# Redesigning a nanobody against a ChlI/MoxR AAA lid domain

The target is a ChlI/MoxR AAA lid domain-containing protein from Acidobacteriota.

Target sequence: MQQGFEARDIDSMGLTTLPPDLLAQAQAEVKSVKVEPALFQYIVQIARRTRDWPSLSLGASPRAAISLMVIVRAMAAMDARDYIIPDDVKTAALPVLRHRVVLKPEADLEGLTSDLIISDILKAVEVPK

Starting nanobody, numbered sequentially along the chain: DVQLVESGGGLVQPGGSLRLSCAASGDISDFDEEGWYRQAPGKQRELVATIILGVITEYADSVKGRFTISRDNAKNTVYLQMNSLRPEDTAVYYCNAKDVDILGIPYDYWGQGTLVTVSS

Predicted structure:
């Protein structure tokens, strides 16, 4: 045996061994998490504000709202809840959006970051009660 | 399994209006995205309008201000209101509904299409 040191086994074996019924059960549990209409609007407004924010040259696509929705439902399910809360959205917004926006050059030079800008957006969008 | 059925197509004069309907056999209120696409003879299918999470709308530049997409969850139906129709809007219009699973894998459902002809 020569140098069989390729590190590919984890990726391929992990993907090929996941049982279909476990995936279906996880999907059903996440889908059952309730999202109040006001929180729906909150998620939508956050994504929309990235598209007209002064410090951003490119905002997140409308599909960022879909990604937020999927992630907040998964977070609620992992916390044994069948509903989302505003803190789920606030927590998910940074990791979901930080790679989906582009700063204007002058904002970047002034030391602004995607995380700082997204945090400002979260403060600006009215949190539902 | 979701089935989508379009209706409301037909022959209309330039400047006229039509309303397309897309009735779903299953509950689409939890779907992520619905849309209307069109395909003119000899052309690629193109996006006309989308509605995301029932509230975020996007339109092709060629139809902005003339077409309006909407979703009625109670009727399980997606609409396309088409005003100020032009001969260039002549195409088969297809309804589409998308859902994304927990792994981010998209699932697409398509209708059979409804013909819109804009002609004198």
């Amino acid at each position: 045996m020569q140098q069989g040191f390729e590190a590919r086994d984890i990726d391929s074996m992990g993907l090929t061994t996941l049982p279909p019924d476990l995936l279906a059960q996880a999907q059903a549990e996440v889908k059952s998490v309730k999202v109040e209409p006001a929180l729906f609007q909150y998620i939508v407004q956050i994504a929309r504000r990235t598209r007209d924010w002064p410090s951003l040259s490119l905002g997140a696509s409308p599909r960022a709202a879909i990604s937020l929705m999927v992630i907040v439902r998964a977070m609620a399910a992992m916390d044994a809840r069948d509903y989302i809360i505003p803190d789920d959205v606030k927590t998910a917004a940074l990791p979901v959006l930080r790679h989906r926006v582009v700063l204007k050059p002058e904002a970047d030079l002034e030391g602004l970051t995607s995380d700082l800008i997204i945090s400002d957006i979260l403060k600006a969008v009215e949190v539902p009660k | 399994d979701v089935q989508l059925v379009e209706s409301g197509g037909g022959l209309v004069q330039p400047g006229g209006s039509l309303r397309l309907s897309c009735a779903a056999s299953g509950d689409i209120s939890d779907f992520d995205e619905e849309g209307w696409y069109r395909q003119a003879p000899g052309k690629q299918r193109e996006l006309v309008a989308t509605i995301i999470l029932g509230v975020i709308t996007e339109y092709a530049d060629s139809v902005k201000g003339r077409f309006t997409i909407s979703r009625d969850n109670a009727k399980n139906t997606v609409y396309l209101q088409m005003n100020s129709l032009r001969p260039e809007d002549t195409a088969v219009y297809y309804c589409n509904a998308k859902d994304v699973d927990i792994l981010g894998i998209p699932y697409d459902y398509w209708g059979q299409g409804t013909l819109v002809t804009v002609s004198s």

All structures here, and the effects of all sequence changes, are predicted by computer rather than measured.

## 1. Ile56→Val

Ile56, in the nanobody's CDR2, rests against the target's Val44 and Pro62. The variant with valine underperforms the parent, here the starting design, in silico, and the model cannot place it on the target with confidence. Valine keeps the branched, nonpolar character but is one carbon shorter, so it may not reach far enough to cover both partners.

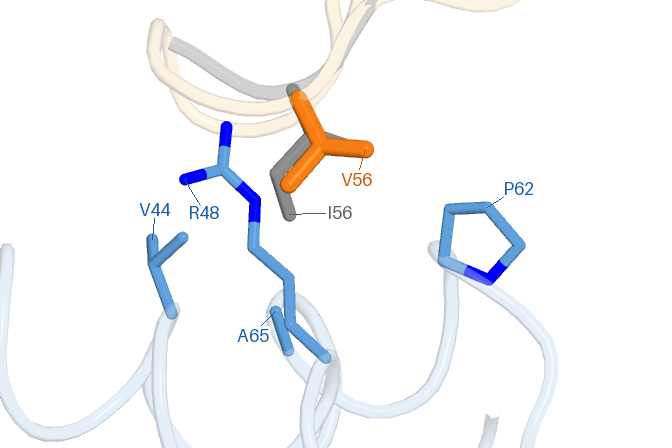
Ile56→Val near the target's Val44, Arg48, Pro62 and Ala65, with the variant laid onto the parent's pose (old side chain gray, new one orange, target residues blue). Dashes in these pictures mark polar contacts in a single prediction; the discussion ignores those that don't recur across predictions.

## 2. Ile52→Leu

Ile52, also in CDR2, touches the target's Ile66. Leucine in its place is computed to be unfavorable, and no reliable pose emerges. The two residues are equal in size and similarly hydrophobic, which points to shape: moving the branch one carbon outward may spoil the fit against Ile66 or alter the local backbone.

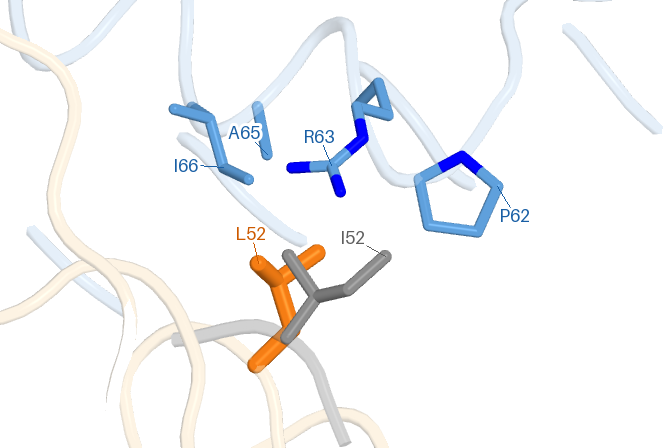
Ile52→Leu beside the target's Pro62, Arg63, Ala65 and Ile66.

## 3. Glu33→Gln

Glu33 in CDR1 forms a salt bridge with the target's Arg63. Swapping it for glutamine gives a variant that underperforms in silico, with an uncertain position on the target. Glutamine has almost the same shape and can still form hydrogen bonds, so the missing negative charge is the likeliest cause.

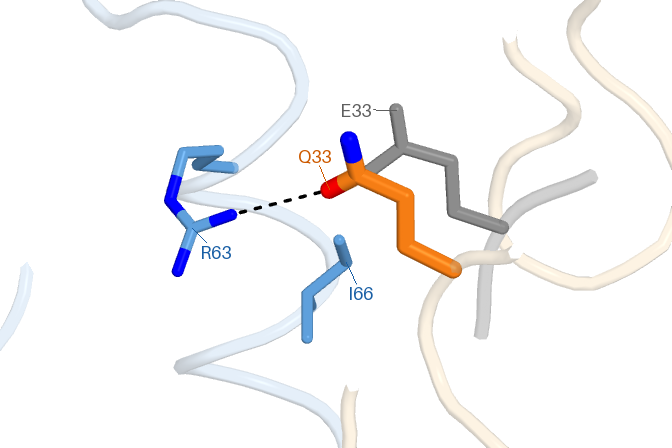
Glu33→Gln with the target's Arg63 and Ile66.

## 4. Leu53→Gly

Leu53 in CDR2 sits against a nonpolar patch formed by the target's Phe40, Ala65, Ile66 and Met69. The change to glycine is computed to be unfavorable, and the complex is no longer predicted with confidence. Removing the side chain presumably leaves this patch uncovered, and glycine may also loosen the loop.

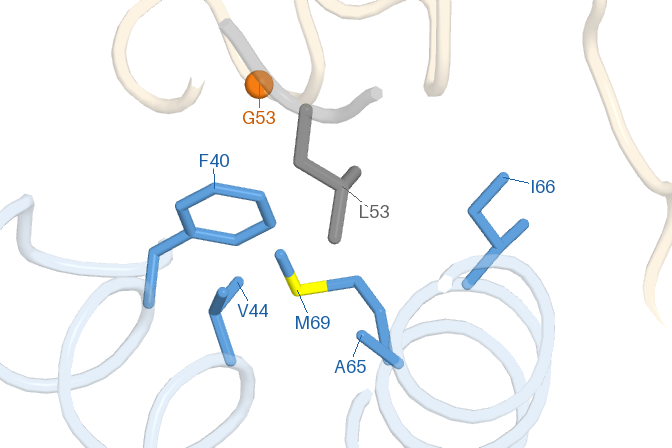
Leu53→Gly among the target's Phe40, Val44, Ala65, Ile66 and Met69.

## 5. Ile56→Ala

This variant puts alanine in place of Ile56, the residue that meets the target's Val44 and Pro62. It underperforms the parent in silico and has no dependable pose. Together with the valine result, this suggests that a nonpolar side chain here also needs isoleucine's reach.

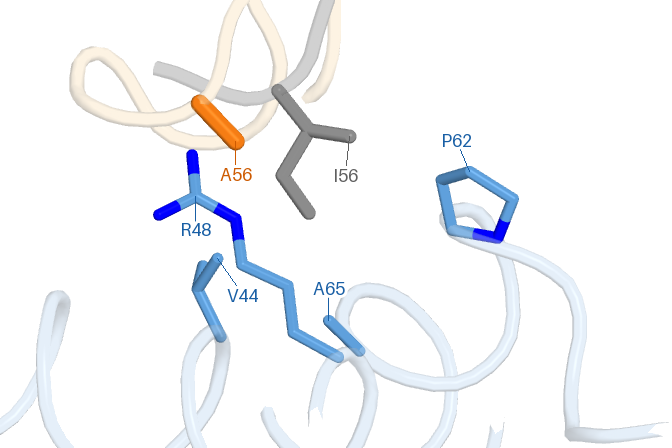
Ile56→Ala near the target's Val44, Arg48, Pro62 and Ala65.

## 6. Asp32→Ile

Asp32 in CDR1 lies against the target's Ile66, and this variant makes it an isoleucine too. The computed effect is unfavorable, leaving the docking unresolved. Pairing two nonpolar residues looks reasonable, and the contact with Ile66 does not explain the result. The aspartate's charge or its influence on the loop's shape may matter more.

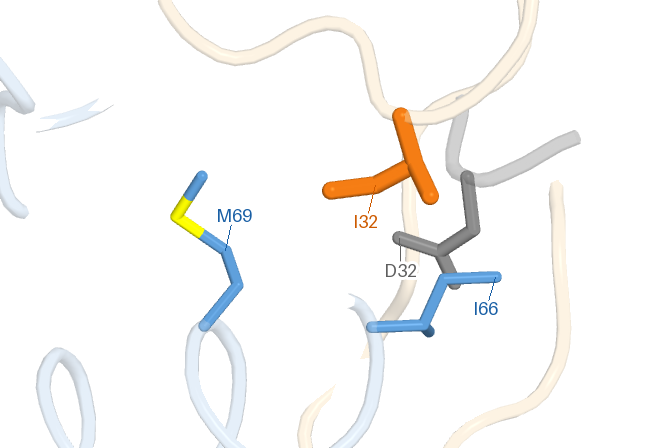
Asp32→Ile beside the target's Ile66 and Met69.

## 7. Leu53→Phe

Phenylalanine now replaces Leu53 on the patch made by the target's Phe40, Ala65, Ile66 and Met69. In silico the variant underperforms, and the model finds no convincing placement. A rigid aromatic ring may be too bulky or too flat for the site. Since glycine also fares worse, the patch seems to prefer a medium-sized aliphatic side chain.

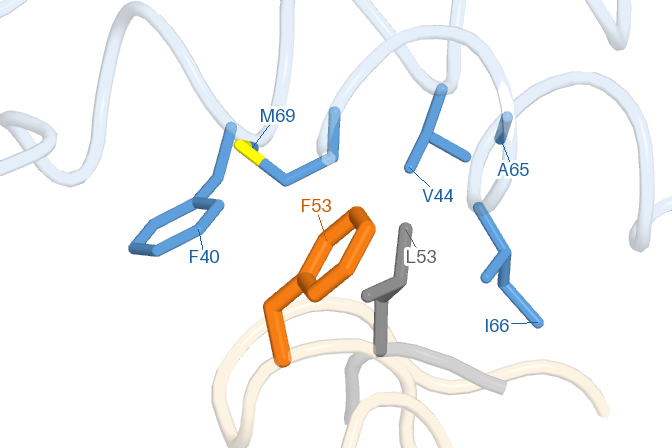
Leu53→Phe among the target's Phe40, Val44, Ala65, Ile66 and Met69.

## 8. Val55→Lys

Val55 in CDR2 only grazes the target's Val44 and Arg48. Lysine here is computed to be unfavorable, with no trustworthy pose. A positive charge could be repelled by Arg48 and is a poor partner for Val44, although such light contacts make the explanation tentative.

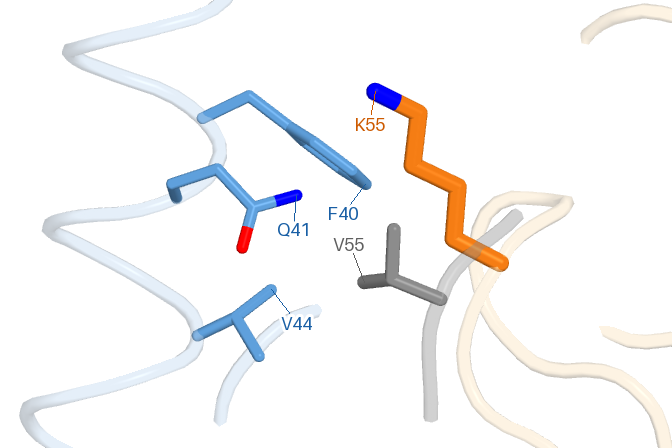
Val55→Lys near the target's Phe40, Gln41 and Val44.

## 9. Glu33→Tyr

Tyrosine takes the place of Glu33, the salt-bridge partner of the target's Arg63. The variant underperforms in silico, and its binding mode is unclear. An aromatic ring can stack against arginine, but that apparently does not substitute for the ion pair. Both replacements tried here remove the negative charge.

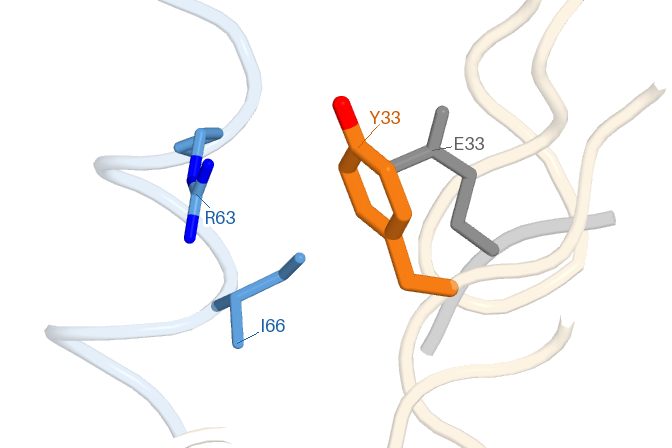
Glu33→Tyr with the target's Arg63 and Ile66.

## 10. Val55→Asp

Val55, in light contact with the target's Val44 and Arg48, becomes aspartate. This change is computed to be unfavorable, and the model does not settle on a pose. If repulsion from Arg48 were lysine's only problem, an acid might have helped. With both charges disfavored, the position more likely prefers a nonpolar side chain.

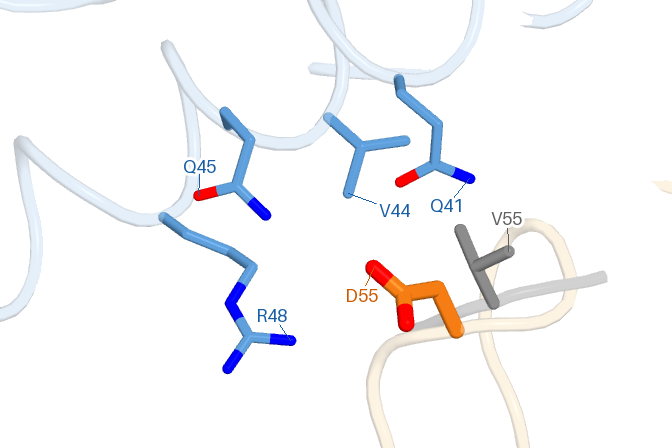
Val55→Asp near the target's Gln41, Val44, Gln45 and Arg48.

## 11. Asp101→Tyr

Asp101 in CDR3 lies against the target's Gln27. With tyrosine there, the variant outperforms the parent in silico and becomes the new parent.

Tyr101 still meets Gln27, while the neighboring Ile102 loses its backbone hydrogen bond to that residue, so the contacts do not readily explain the gain. The ring may offer Gln27 a broader surface. Alternatively, the benefit may come from removing a charge that has no salt-bridge partner on the target and is costly to shield from water.

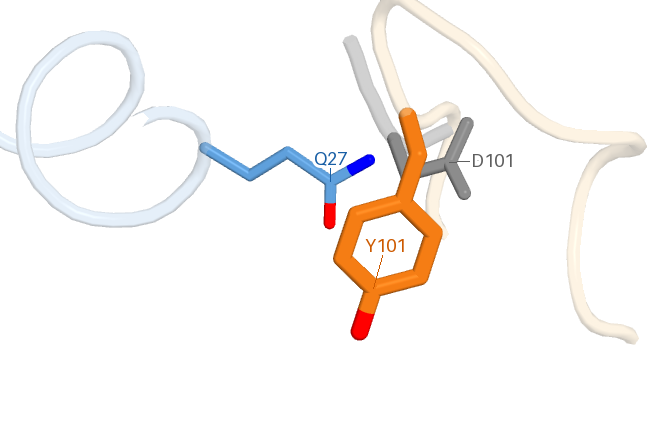
Asp101→Tyr beside the target's Gln27.

## 12. Asp30→Trp

In the Tyr101 parent, Asp30 of CDR1 makes a backbone hydrogen bond with the target's Lys31. The tryptophan variant underperforms by a wide margin in silico and cannot be docked with confidence. A backbone bond does not require a particular side chain, but it does require the loop to sit in the right place. The large indole may displace the loop, and the change also removes a negative charge near the lysine.

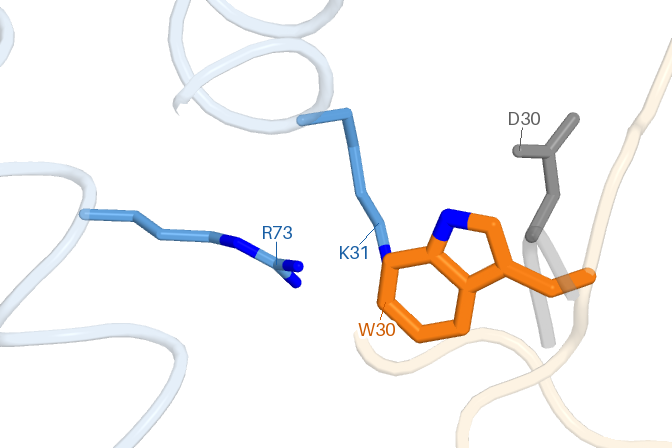
Asp30→Trp near the target's Lys31 and Arg73, with the variant laid onto the parent's pose.

## 13. Val55→Arg

Val55, which in the current parent nestles against the target's Phe40 and Val44, is changed to arginine. The result is computed to be unfavorable.

Arg55 keeps the contact with Phe40 and forms a hydrogen bond with the target's Gln41, but it no longer touches Val44. The new bond apparently does not repay the lost nonpolar packing. Lysine, aspartate and arginine have now all fared worse than valine, consistent with a site that disfavors charge.

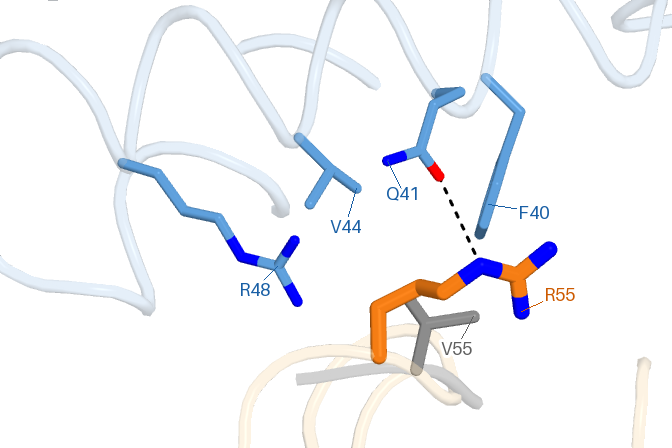
Val55→Arg among the target's Phe40, Gln41, Val44 and Arg48.

## 14. Asp32→His

In this parent, Asp32 forms a salt bridge with the target's Lys31 as well as touching Ile66. Histidine at this position underperforms in silico, and the predicted complex becomes unreliable. Histidine is larger and mostly neutral, so it cannot replace the ion pair. A need for a small acidic residue would also fit the earlier isoleucine result, although that parent did not show the salt bridge.

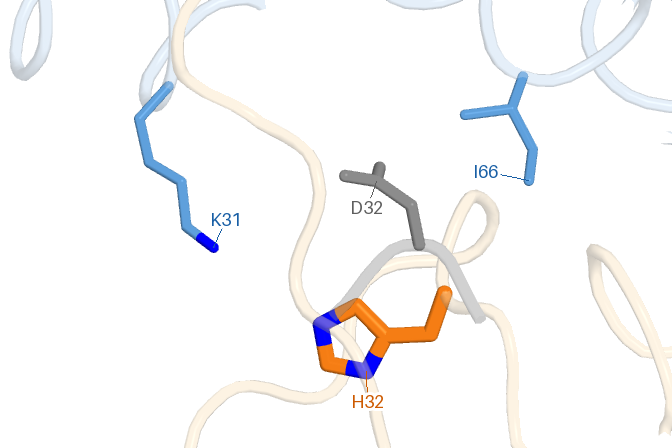
Asp32→His with the target's Lys31 and Ile66.

## 15. Gly104→Leu

Gly104 in CDR3 has no consistent contact with the target. Introducing leucine is computed to be favorable, and this variant, which keeps Tyr101, takes over as the parent.

Leu104 lies against the target's helical residues Ser67 and Val70, and the nanobody's Ile102 gains a contact with the target's Leu23. The leucine probably covers surface that glycine left unused. It may also restrict the loop's flexibility and help position Ile102.

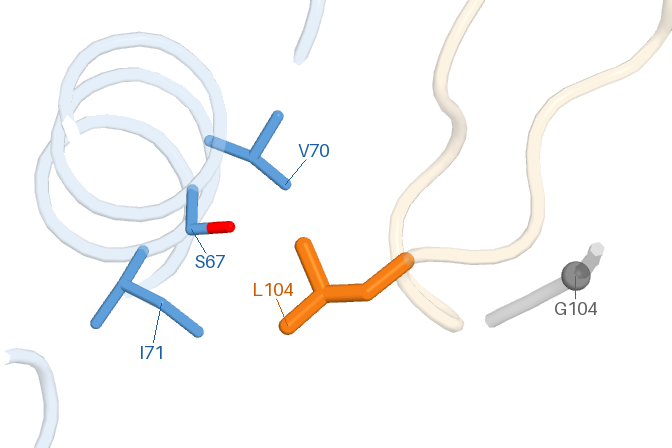
Gly104→Leu near the target's Ser67, Val70 and Ile71, with the old binder laid onto the new pose.

## 16. Tyr101→Asn

Tyr101, which rests on the target's Gln27, is replaced by asparagine in the parent carrying Leu104. The variant outperforms that parent in silico, and the change is kept.

Asn101 also touches Gln27, so the identity of the partner does not account for the difference. The aromatic ring is evidently dispensable, at least with Leu104 present. Tyrosine and asparagine both lack the original aspartate's charge, which suggests that a neutral residue suits this spot, with the compact amide perhaps fitting better beside glutamine. Asparagine and aspartate are never compared in the same background, so this remains an inference.

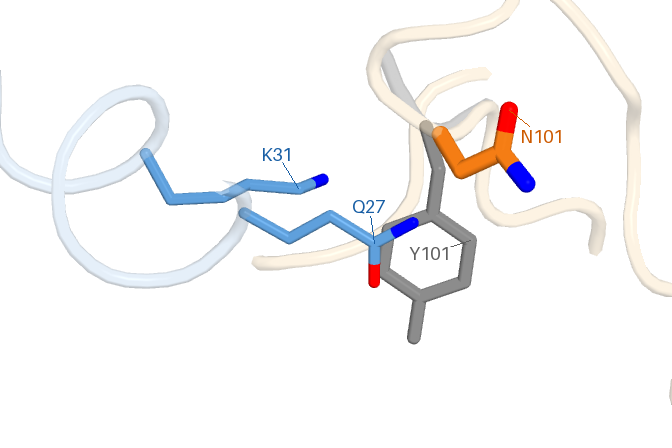
Tyr101→Asn near the target's Gln27 and Lys31.

## What this target wants from a binder

The best design carries Asp101→Asn and Gly104→Leu. It far outperforms the starting nanobody in silico, and its interface is predicted with confidence.

Final sequence: DVQLVESGGGLVQPGGSLRLSCAASGDISDFDEEGWYRQAPGKQRELVATIILGVITEYADSVKGRFTISRDNAKNTVYLQMNSLRPEDTAVYYCNAKDVNILLIPYDYWGQGTLVTVSS

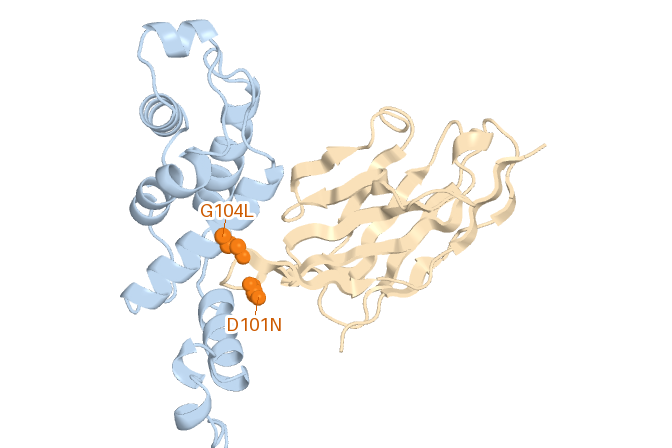
The whole final complex, with the target pale blue, the binder pale orange and the side chains that differ from the start as orange spheres.

The predictions favor closely fitted aliphatic side chains in CDR2, facing a largely helical surface. Ile52 meets the target's Pro62, Arg63 and Ile66, while Leu53 covers Phe40, Ala65 and Ile66. Val55 lies on the target's Phe40 and Val44, with a backbone hydrogen bond to Arg48, and Ile56 spans Val44 and Pro62.

They also favor acidic residues opposite the target's Lys31 and Arg63. The nanobody's Asp32 and Asp99 form salt bridges with Lys31, and its Asp30 adds a backbone hydrogen bond. Its Glu33 and Glu58 pair with Arg63. The roles of Glu58 and Asp99 rest on the modelled structure alone, since neither is varied.

In CDR3, the predictions favor a neutral residue at 101 beside the target's Gln27, with asparagine the best tried, and leucine at 104 to reach Ser67 and Val70. The unvaried Val100 and Ile102 add nonpolar contacts, the first with the target's Ile66 and the second with its Leu23, Gln27 and Val30.

The changes to avoid, by these predictions, are shortening Ile56, moving the branch of Ile52, removing or enlarging the side chain of Leu53, placing a charge at 55, and trading the CDR1 acids at 30, 32 and 33 for uncharged residues, especially a bulky tryptophan at 30.